Engineer: The target is the Activator of Hsp90 ATPase homologue 1/2-like C-terminal domain-containing protein from a Flavobacteriales bacterium.

Target sequence: MASIDHMYHIDAPIEKIYKAITSIEGLKDWWTKGAAGKSEVGGKITFSFADEAMCVMNVHSKENNKSLSWICVDGPEDWIGTELSFELTPISGKIRVSFTHAGWKEQNDFFANCNFSWGKYLQSLRLLCETGKGAPYSD

Starting nanobody, numbered sequentially: QVQLQESGGGLVQPGGSLRLSCAASGSISSINQVGWYRQAPGKQREPVAISYSDGDTAYAEPVKGRFTISRDNAQNKVYLQMNSLKPEDTAVYYCWLWDSRTKKLSWGQGTQVTVSS

Modelled complex:
């Protein structure tokens, strides 16, 4: 099993970052406007990308201002059963963000493409939190 | 590929109701996600309501408590009951489904809903 891992820092209050990753309105502002669902633990969130793609996440766990994880239950074949997680750690006036997309069966071209795309959208999250304006998926 | 056709749109006063219907050309019983999206003038298409095959549903925050999605798998239809309509609900409404087996999205042609006094 392989994982996609990203670590970076965001210069914003931890509460703002946590709200951006745990609320439907936050997810719409950095990842895709096609986000809809129930963000409580055990809820489902659907993420749609116009005509191109869709995935459904079960909200697996949350710890206030610390962590979030989702399990993918529908979407691209390689994503089904994978776990996506964020860990937030205060460091010297900034917040360390660790993102993991774990449980890939193989590191194929799709894995490589998703690794690049996650970098793009994690930067969108940084822009949202630091400036108020993200760059979510758009047609 | 499944073809989708919406109906039931129109002009309605604020506070009114409409029922949108979506007819599918093939079976929707195996389709995990069917739903309604809308596109207001100058905005991106956004989800309104989703029905999952296990009976669970999800709604966009502005429509919760006012809109109800349902599906009739025997008739291959999806419905959107829209109550307490507001001018902000004015949009083209699209029926939509995701076929997880083929990885294909299908969209209808859209039906206009206009809420105006």

Analyst: Every structure and binding effect here is computed, not measured.

Engineer: Does mutating the binder's aspartate 54 to asparagine weaken the interaction?

Analyst: Yes, the predicted interaction is far weaker. Asp54 in CDR2 forms a salt bridge with the target's Lys44. Asparagine is similar in size but neutral, and the variant has no reliable docking position, which suggests the charge matters.

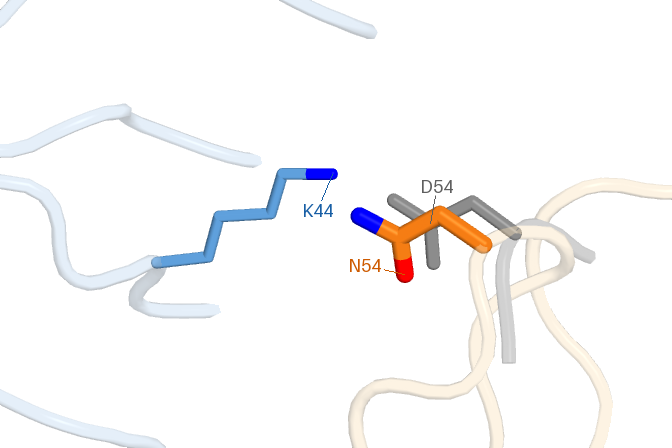
Aspartate 54 to asparagine beside target Lys44, with the old side chain gray, the new one orange and target residues blue. Each close-up shows one of several predicted models, with close polar atoms joined by dashes; the text follows the consensus of the predictions, so the two can differ.

Engineer: True or false: isoleucine 50 to tryptophan makes the nanobody a weaker binder.

Analyst: True, much weaker in the prediction. Ile50 in CDR2 rests against the target's Thr46. With tryptophan the model finds no convincing complex, perhaps because the large ring lacks room.

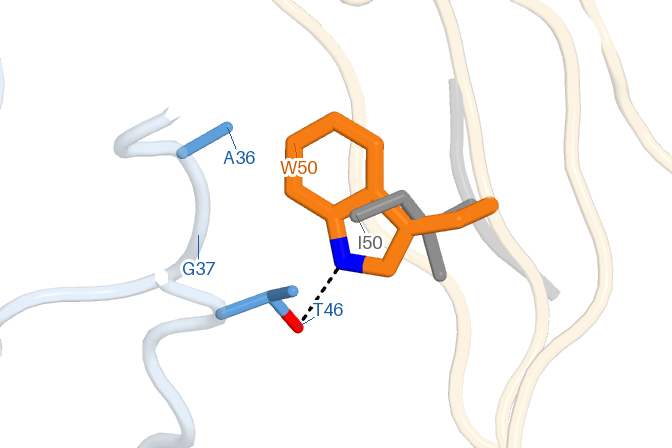
Isoleucine 50 to tryptophan, with target Ala36, Gly37 and Thr46.

Engineer: My colleague thinks the threonine 57 to isoleucine variant binds more poorly than the parent sequence. Is that true?

Analyst: No, it is predicted to bind far more strongly, and it becomes the parent sequence. Thr57 in CDR2 only grazes the target's Lys38, whereas Ile57 hydrogen-bonds to it through its own backbone. Binder Tyr37 and Trp98 gain packing on target Ser48 and Asp74, while binder Gln33 leaves target Val56. The new side chain may act indirectly, by settling the loop.

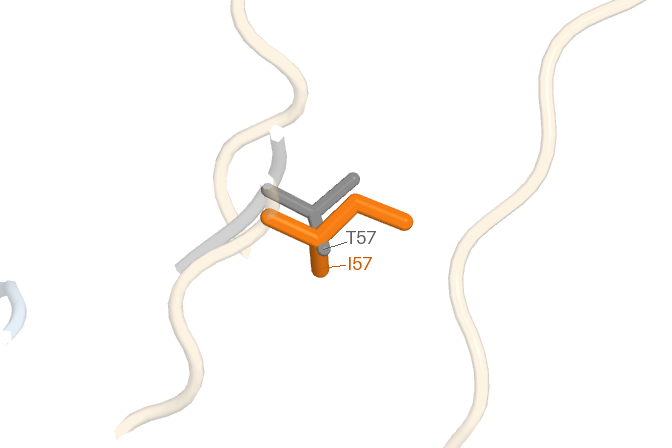
Threonine 57 to isoleucine, with no target residue near enough to draw.

Engineer: How does the tyrosine 52 to asparagine variant stack up against the parent sequence?

Analyst: Far behind it in predicted binding. Tyr52 in CDR2 lies against the target's Lys44 and hydrogen-bonds to its Thr46. The shorter asparagine only brushes Lys44, and binder Asp56 loses its salt bridge to that lysine. The ring probably helps hold Lys44 in place.

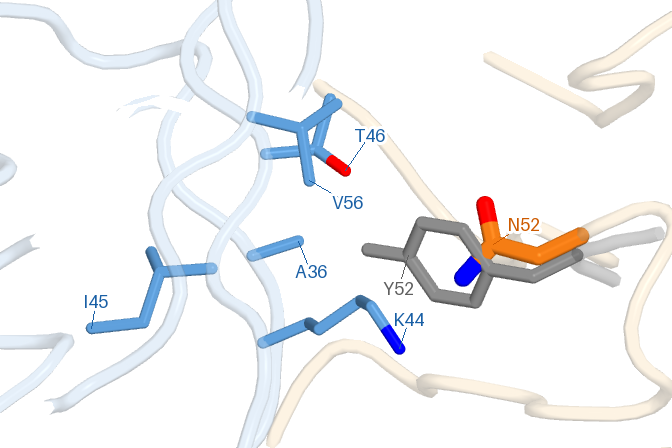
Tyrosine 52 to asparagine, with target Lys44, Thr46 and their neighbors.

Engineer: Should isoleucine 57 to methionine be considered a downgrade?

Analyst: Yes, a large predicted downgrade. Methionine keeps the backbone hydrogen bond to target Lys38, so that bond alone cannot account for isoleucine's advantage. A salt bridge between binder Lys103 and target Glu77 disappears, but the local contacts don't explain the drop.

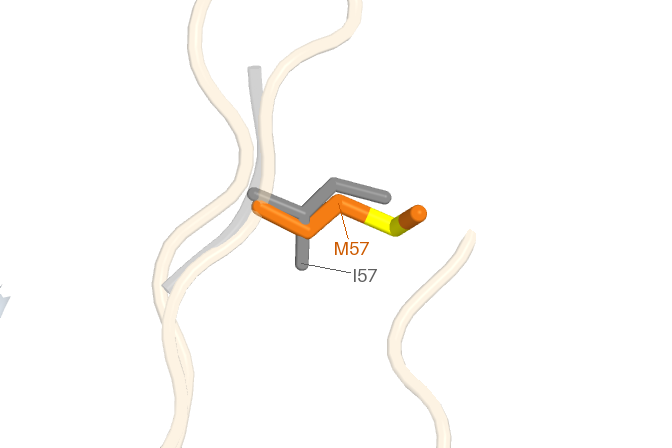
Isoleucine 57 to methionine, with no target residue within drawing range.

Engineer: Does isoleucine 50 to tyrosine weaken the interaction?

Analyst: Yes, the modelled interaction weakens sharply. Tyrosine keeps the contact with target Thr46 and adds Ala36, but binder Gln33 comes off target Met54, and binder Glu46 loses a salt bridge to target Lys28. As with tryptophan, the bulk may displace surrounding contacts.

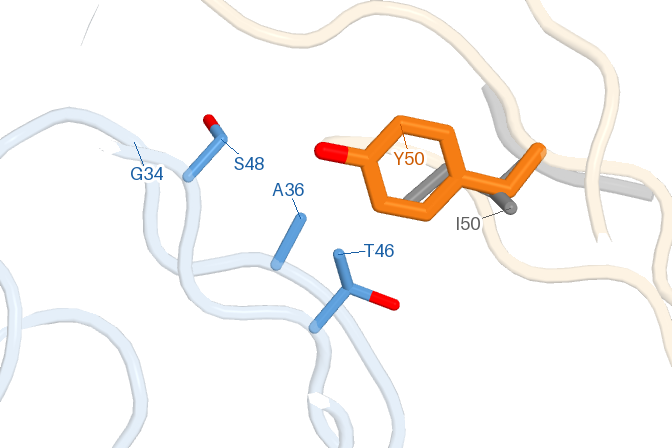
Isoleucine 50 to tyrosine, with target Gly34, Ala36, Thr46 and Ser48.

Engineer: True or false: glutamine 33 to valine makes it a weaker binder.

Analyst: False, it is predicted to be stronger, and valine joins the parent sequence. Gln33 in CDR1 hydrogen-bonds to target Thr46 and leans on Met54. Valine only skims those residues, along with Val56 and Asp74, yet binder Tyr52 now meets target Val56 and binder Leu105 meets target Ala53. A compact, nonpolar side chain may let its neighbors sit closer.

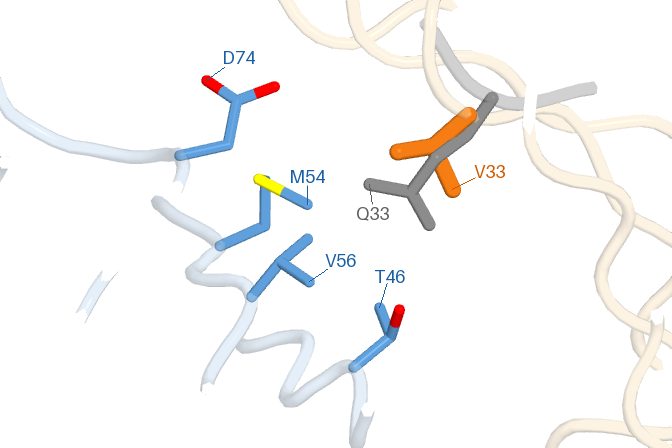
Glutamine 33 to valine, with target Thr46, Met54, Val56 and Asp74.

Engineer: Is my colleague right that lysine 103 to glutamate binds more poorly than the parent sequence?

Analyst: Yes, according to the prediction. Lys103 in CDR3 pairs with the target's Glu77 and hydrogen-bonds to its Gly75 backbone. Glutamate touches target Pro76 and bonds to the Glu77 backbone, but it puts like charges together, which is probably unfavorable. The salt bridge from binder Glu46 to target Lys28 also goes.

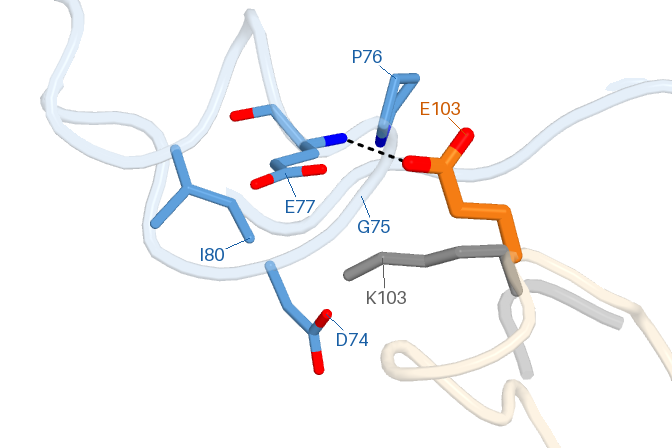
Lysine 103 to glutamate, with target Gly75, Pro76, Glu77 and nearby residues.

Engineer: How does tyrosine 52 to alanine compare with the parent sequence?

Analyst: Its computed binding is far behind. Alanine makes no lasting contact where tyrosine reaches target Lys44, Thr46 and Val56. Binder Asp56 again loses Lys44, and new contacts from binder Val33 and Tyr37 evidently cannot compensate.

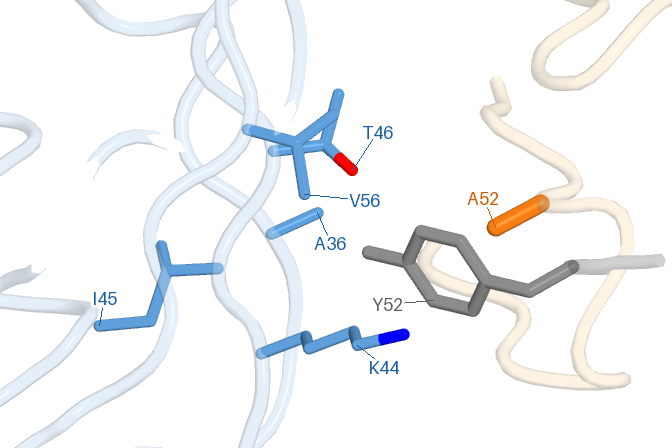
Tyrosine 52 to alanine, with target Lys44, Thr46, Val56 and their neighbors.

Engineer: Would leucine 105 to proline count as a downgrade?

Analyst: No, it is predicted to be essentially a lateral move, and the parent sequence stays. Leu105 in CDR3 covers target Asp51, Ala53 and Met54, while proline keeps only Asp51. Binder Trp98 picks up Ala53 but loses its hydrogen bond to target Asp74, and binder Tyr37 and Arg45 also give up contacts. Why this costs so little is unclear.

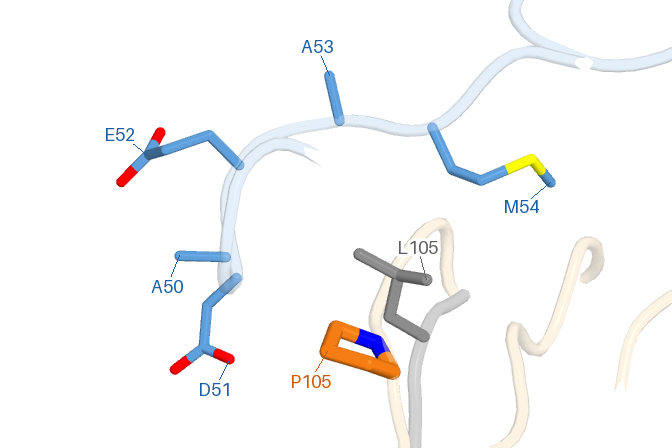
Leucine 105 to proline, with target Ala50 through Met54.

Engineer: Does tryptophan 98 to leucine weaken the interaction?

Analyst: Yes, greatly, in the model. Trp98 in CDR3 lies on target Met54 and Gly75 and hydrogen-bonds to Asp74. Leucine touches Met54 and Asp74 but has no side-chain donor for that bond. Binder Lys103 also lets go of target Gly75 and Glu77, so the ring may support the loop.

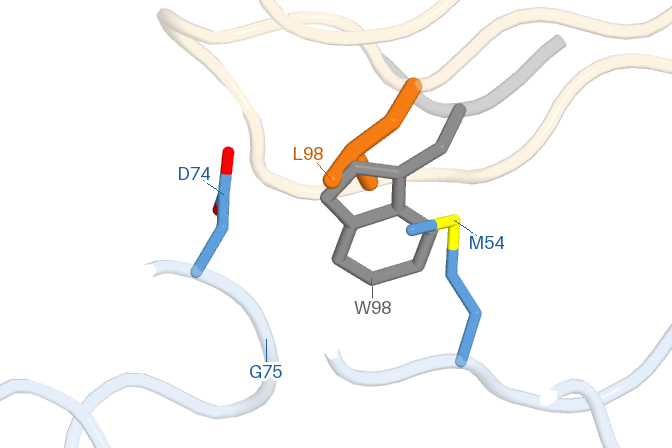
Tryptophan 98 to leucine, with target Met54, Asp74 and Gly75.

Engineer: True or false: valine 33 to alanine makes it a weaker binder.

Analyst: True, it is expected to be much weaker. Valine's light contacts vanish, and binder Trp96 comes away from target Met54. Taken with glutamine, this suggests a space that valine fits and alanine underfills.

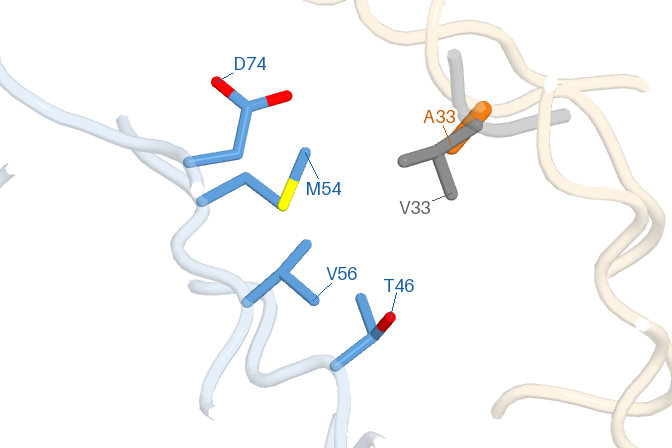
Valine 33 to alanine, with target Thr46, Met54, Val56 and Asp74.

Engineer: My colleague expects tyrosine 52 to arginine to bind more poorly than the parent sequence. Do you agree?

Analyst: Yes, it is predicted to bind far more poorly. Arginine still lies along target Lys44 but gives up Thr46 and Val56, and it brings a positive charge beside the lysine. Binder Asp56 loses its bridge to Lys44, as with asparagine and alanine, so length seems no substitute for the ring.

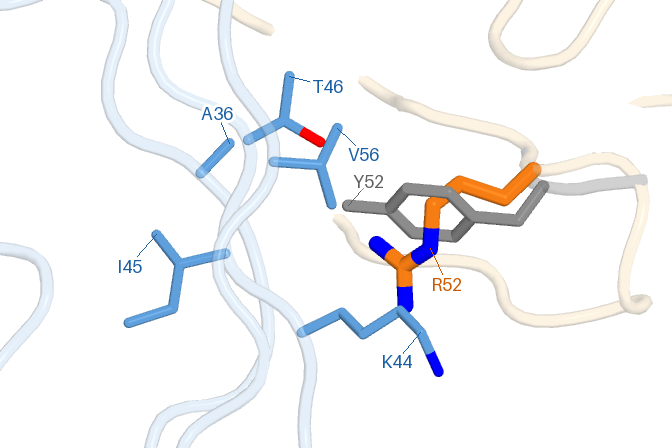
Tyrosine 52 to arginine, with target Lys44, Thr46, Val56 and their neighbors.

Engineer: Where does tryptophan 98 to aspartate stand against the parent sequence?

Analyst: Far behind on predicted binding. Aspartate still touches target Met54, but replaces the hydrogen bond to Asp74 with a nearby like charge. Binder Lys103 again loses target Glu77. Since neutral leucine also does badly, repulsion is probably only part of the cost.

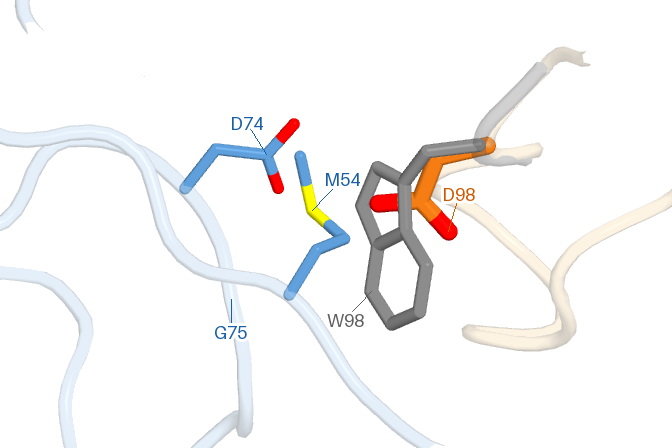
Tryptophan 98 to aspartate, with target Met54, Asp74 and Gly75.

Engineer: Should we consider leucine 105 to isoleucine a downgrade?

Analyst: No, it is a predicted upgrade and enters the parent sequence. Isoleucine covers the same target residues, Asp51, Ala53 and Met54. Binder Glu46 gains contact with target Lys33, while binder Arg45 loses its salt bridge to Asp51. The different branching may fit better, though the contacts give no clear reason.

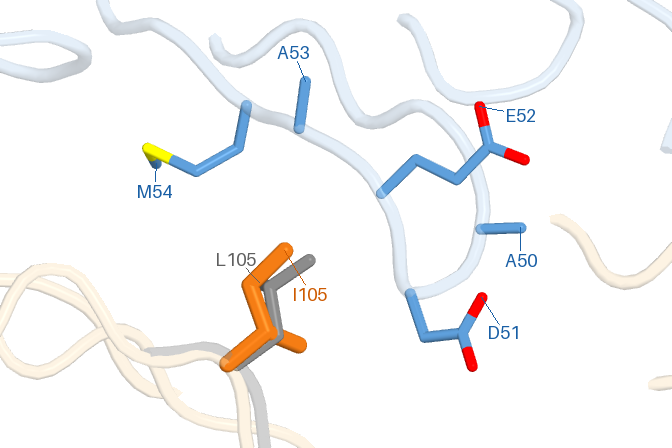
Leucine 105 to isoleucine, with target Ala50 through Met54.

Engineer: Does isoleucine 50 to aspartate weaken the interaction?

Analyst: Yes, the computed interaction is far weaker. Ile50 now only lightly touches target Ala36 and Thr46, yet aspartate leaves no dependable binding arrangement. Burying an unpaired charge is probably costly. Together with the aromatic variants, this suggests a need for modest, nonpolar bulk.

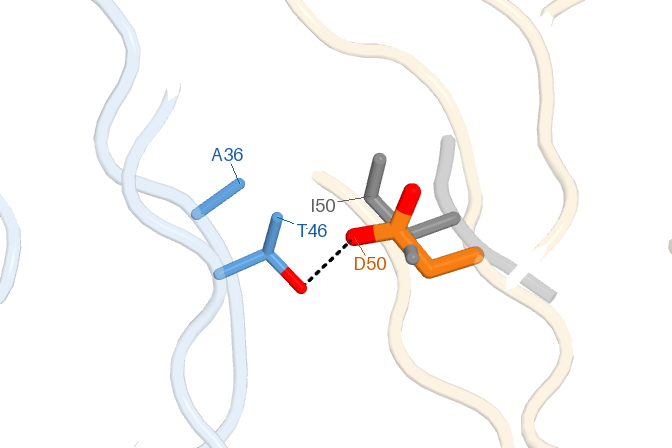
Isoleucine 50 to aspartate, with target Ala36 and Thr46.

Engineer: True or false: tryptophan 96 to tyrosine makes it a weaker binder.

Analyst: True, much weaker by prediction. Either ring at this CDR3 position rests on target Met54. Binder Val33 and Ile50 gain packing, but binder Tyr37 loses packing on target Ser48, and binder Glu46 parts from target Lys28 and Lys33. The smaller ring may shift how the framework sits.

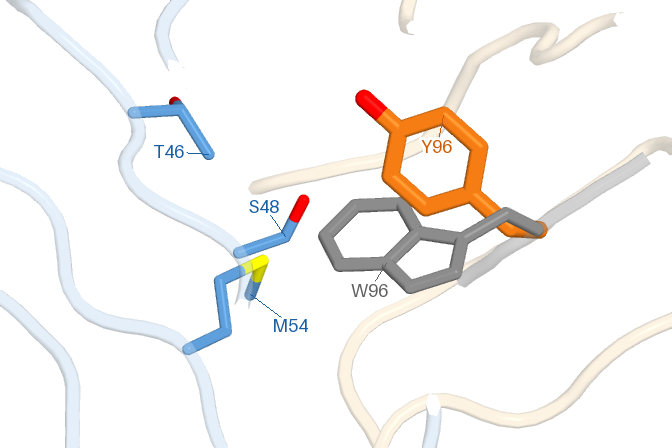
Tryptophan 96 to tyrosine, with target Thr46, Ser48 and Met54.

Engineer: Which design is best overall?

Analyst: The one combining threonine 57 to isoleucine, glutamine 33 to valine and leucine 105 to isoleucine. It is predicted to bind far better than the starting nanobody, with a confidently modelled interface.

Final sequence: QVQLQESGGGLVQPGGSLRLSCAASGSISSINVVGWYRQAPGKQREPVAISYSDGDIAYAEPVKGRFTISRDNAQNKVYLQMNSLKPEDTAVYYCWLWDSRTKKISWGQGTQVTVSS

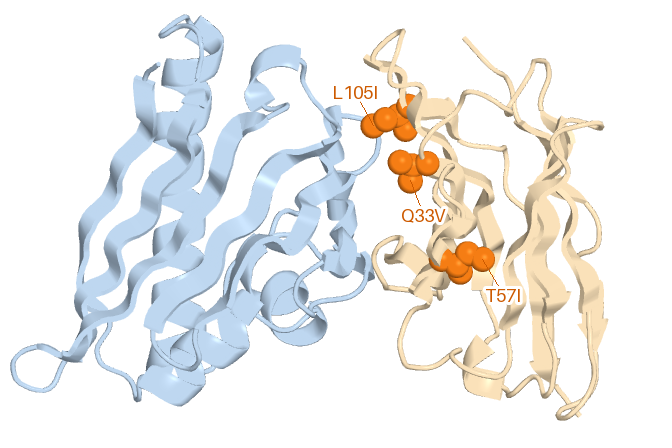
The final complex, with the target pale blue, the binder pale orange and side chains that differ from the start as orange spheres.

Engineer: What does this target want from a binder?

Analyst: Around the target's Lys38 and Lys44, the predictions favor acidic side chains, binder Asp54 and Asp56, with Tyr52 lying along Lys44 and bonding to target Thr46. On the target's Met54 they favor Trp96, Trp98 and Ile105. Trp98 also bonds to target Asp74, and a positive Lys103 complements target Glu77. The framework's Tyr37 and Glu46 meet target Ser48 and Lys28, though neither binder position is varied here.

They also favor branched, nonpolar residues at binder positions 33, 50 and 57: valine, isoleucine and isoleucine, despite little direct side-chain contact. They disfavor aromatic bulk or aspartate at 50, alanine at 33, methionine at 57, neutralizing Asp54, replacing the rings at 52, 96 or 98, and placing acids beside the target's Asp74 and Glu77.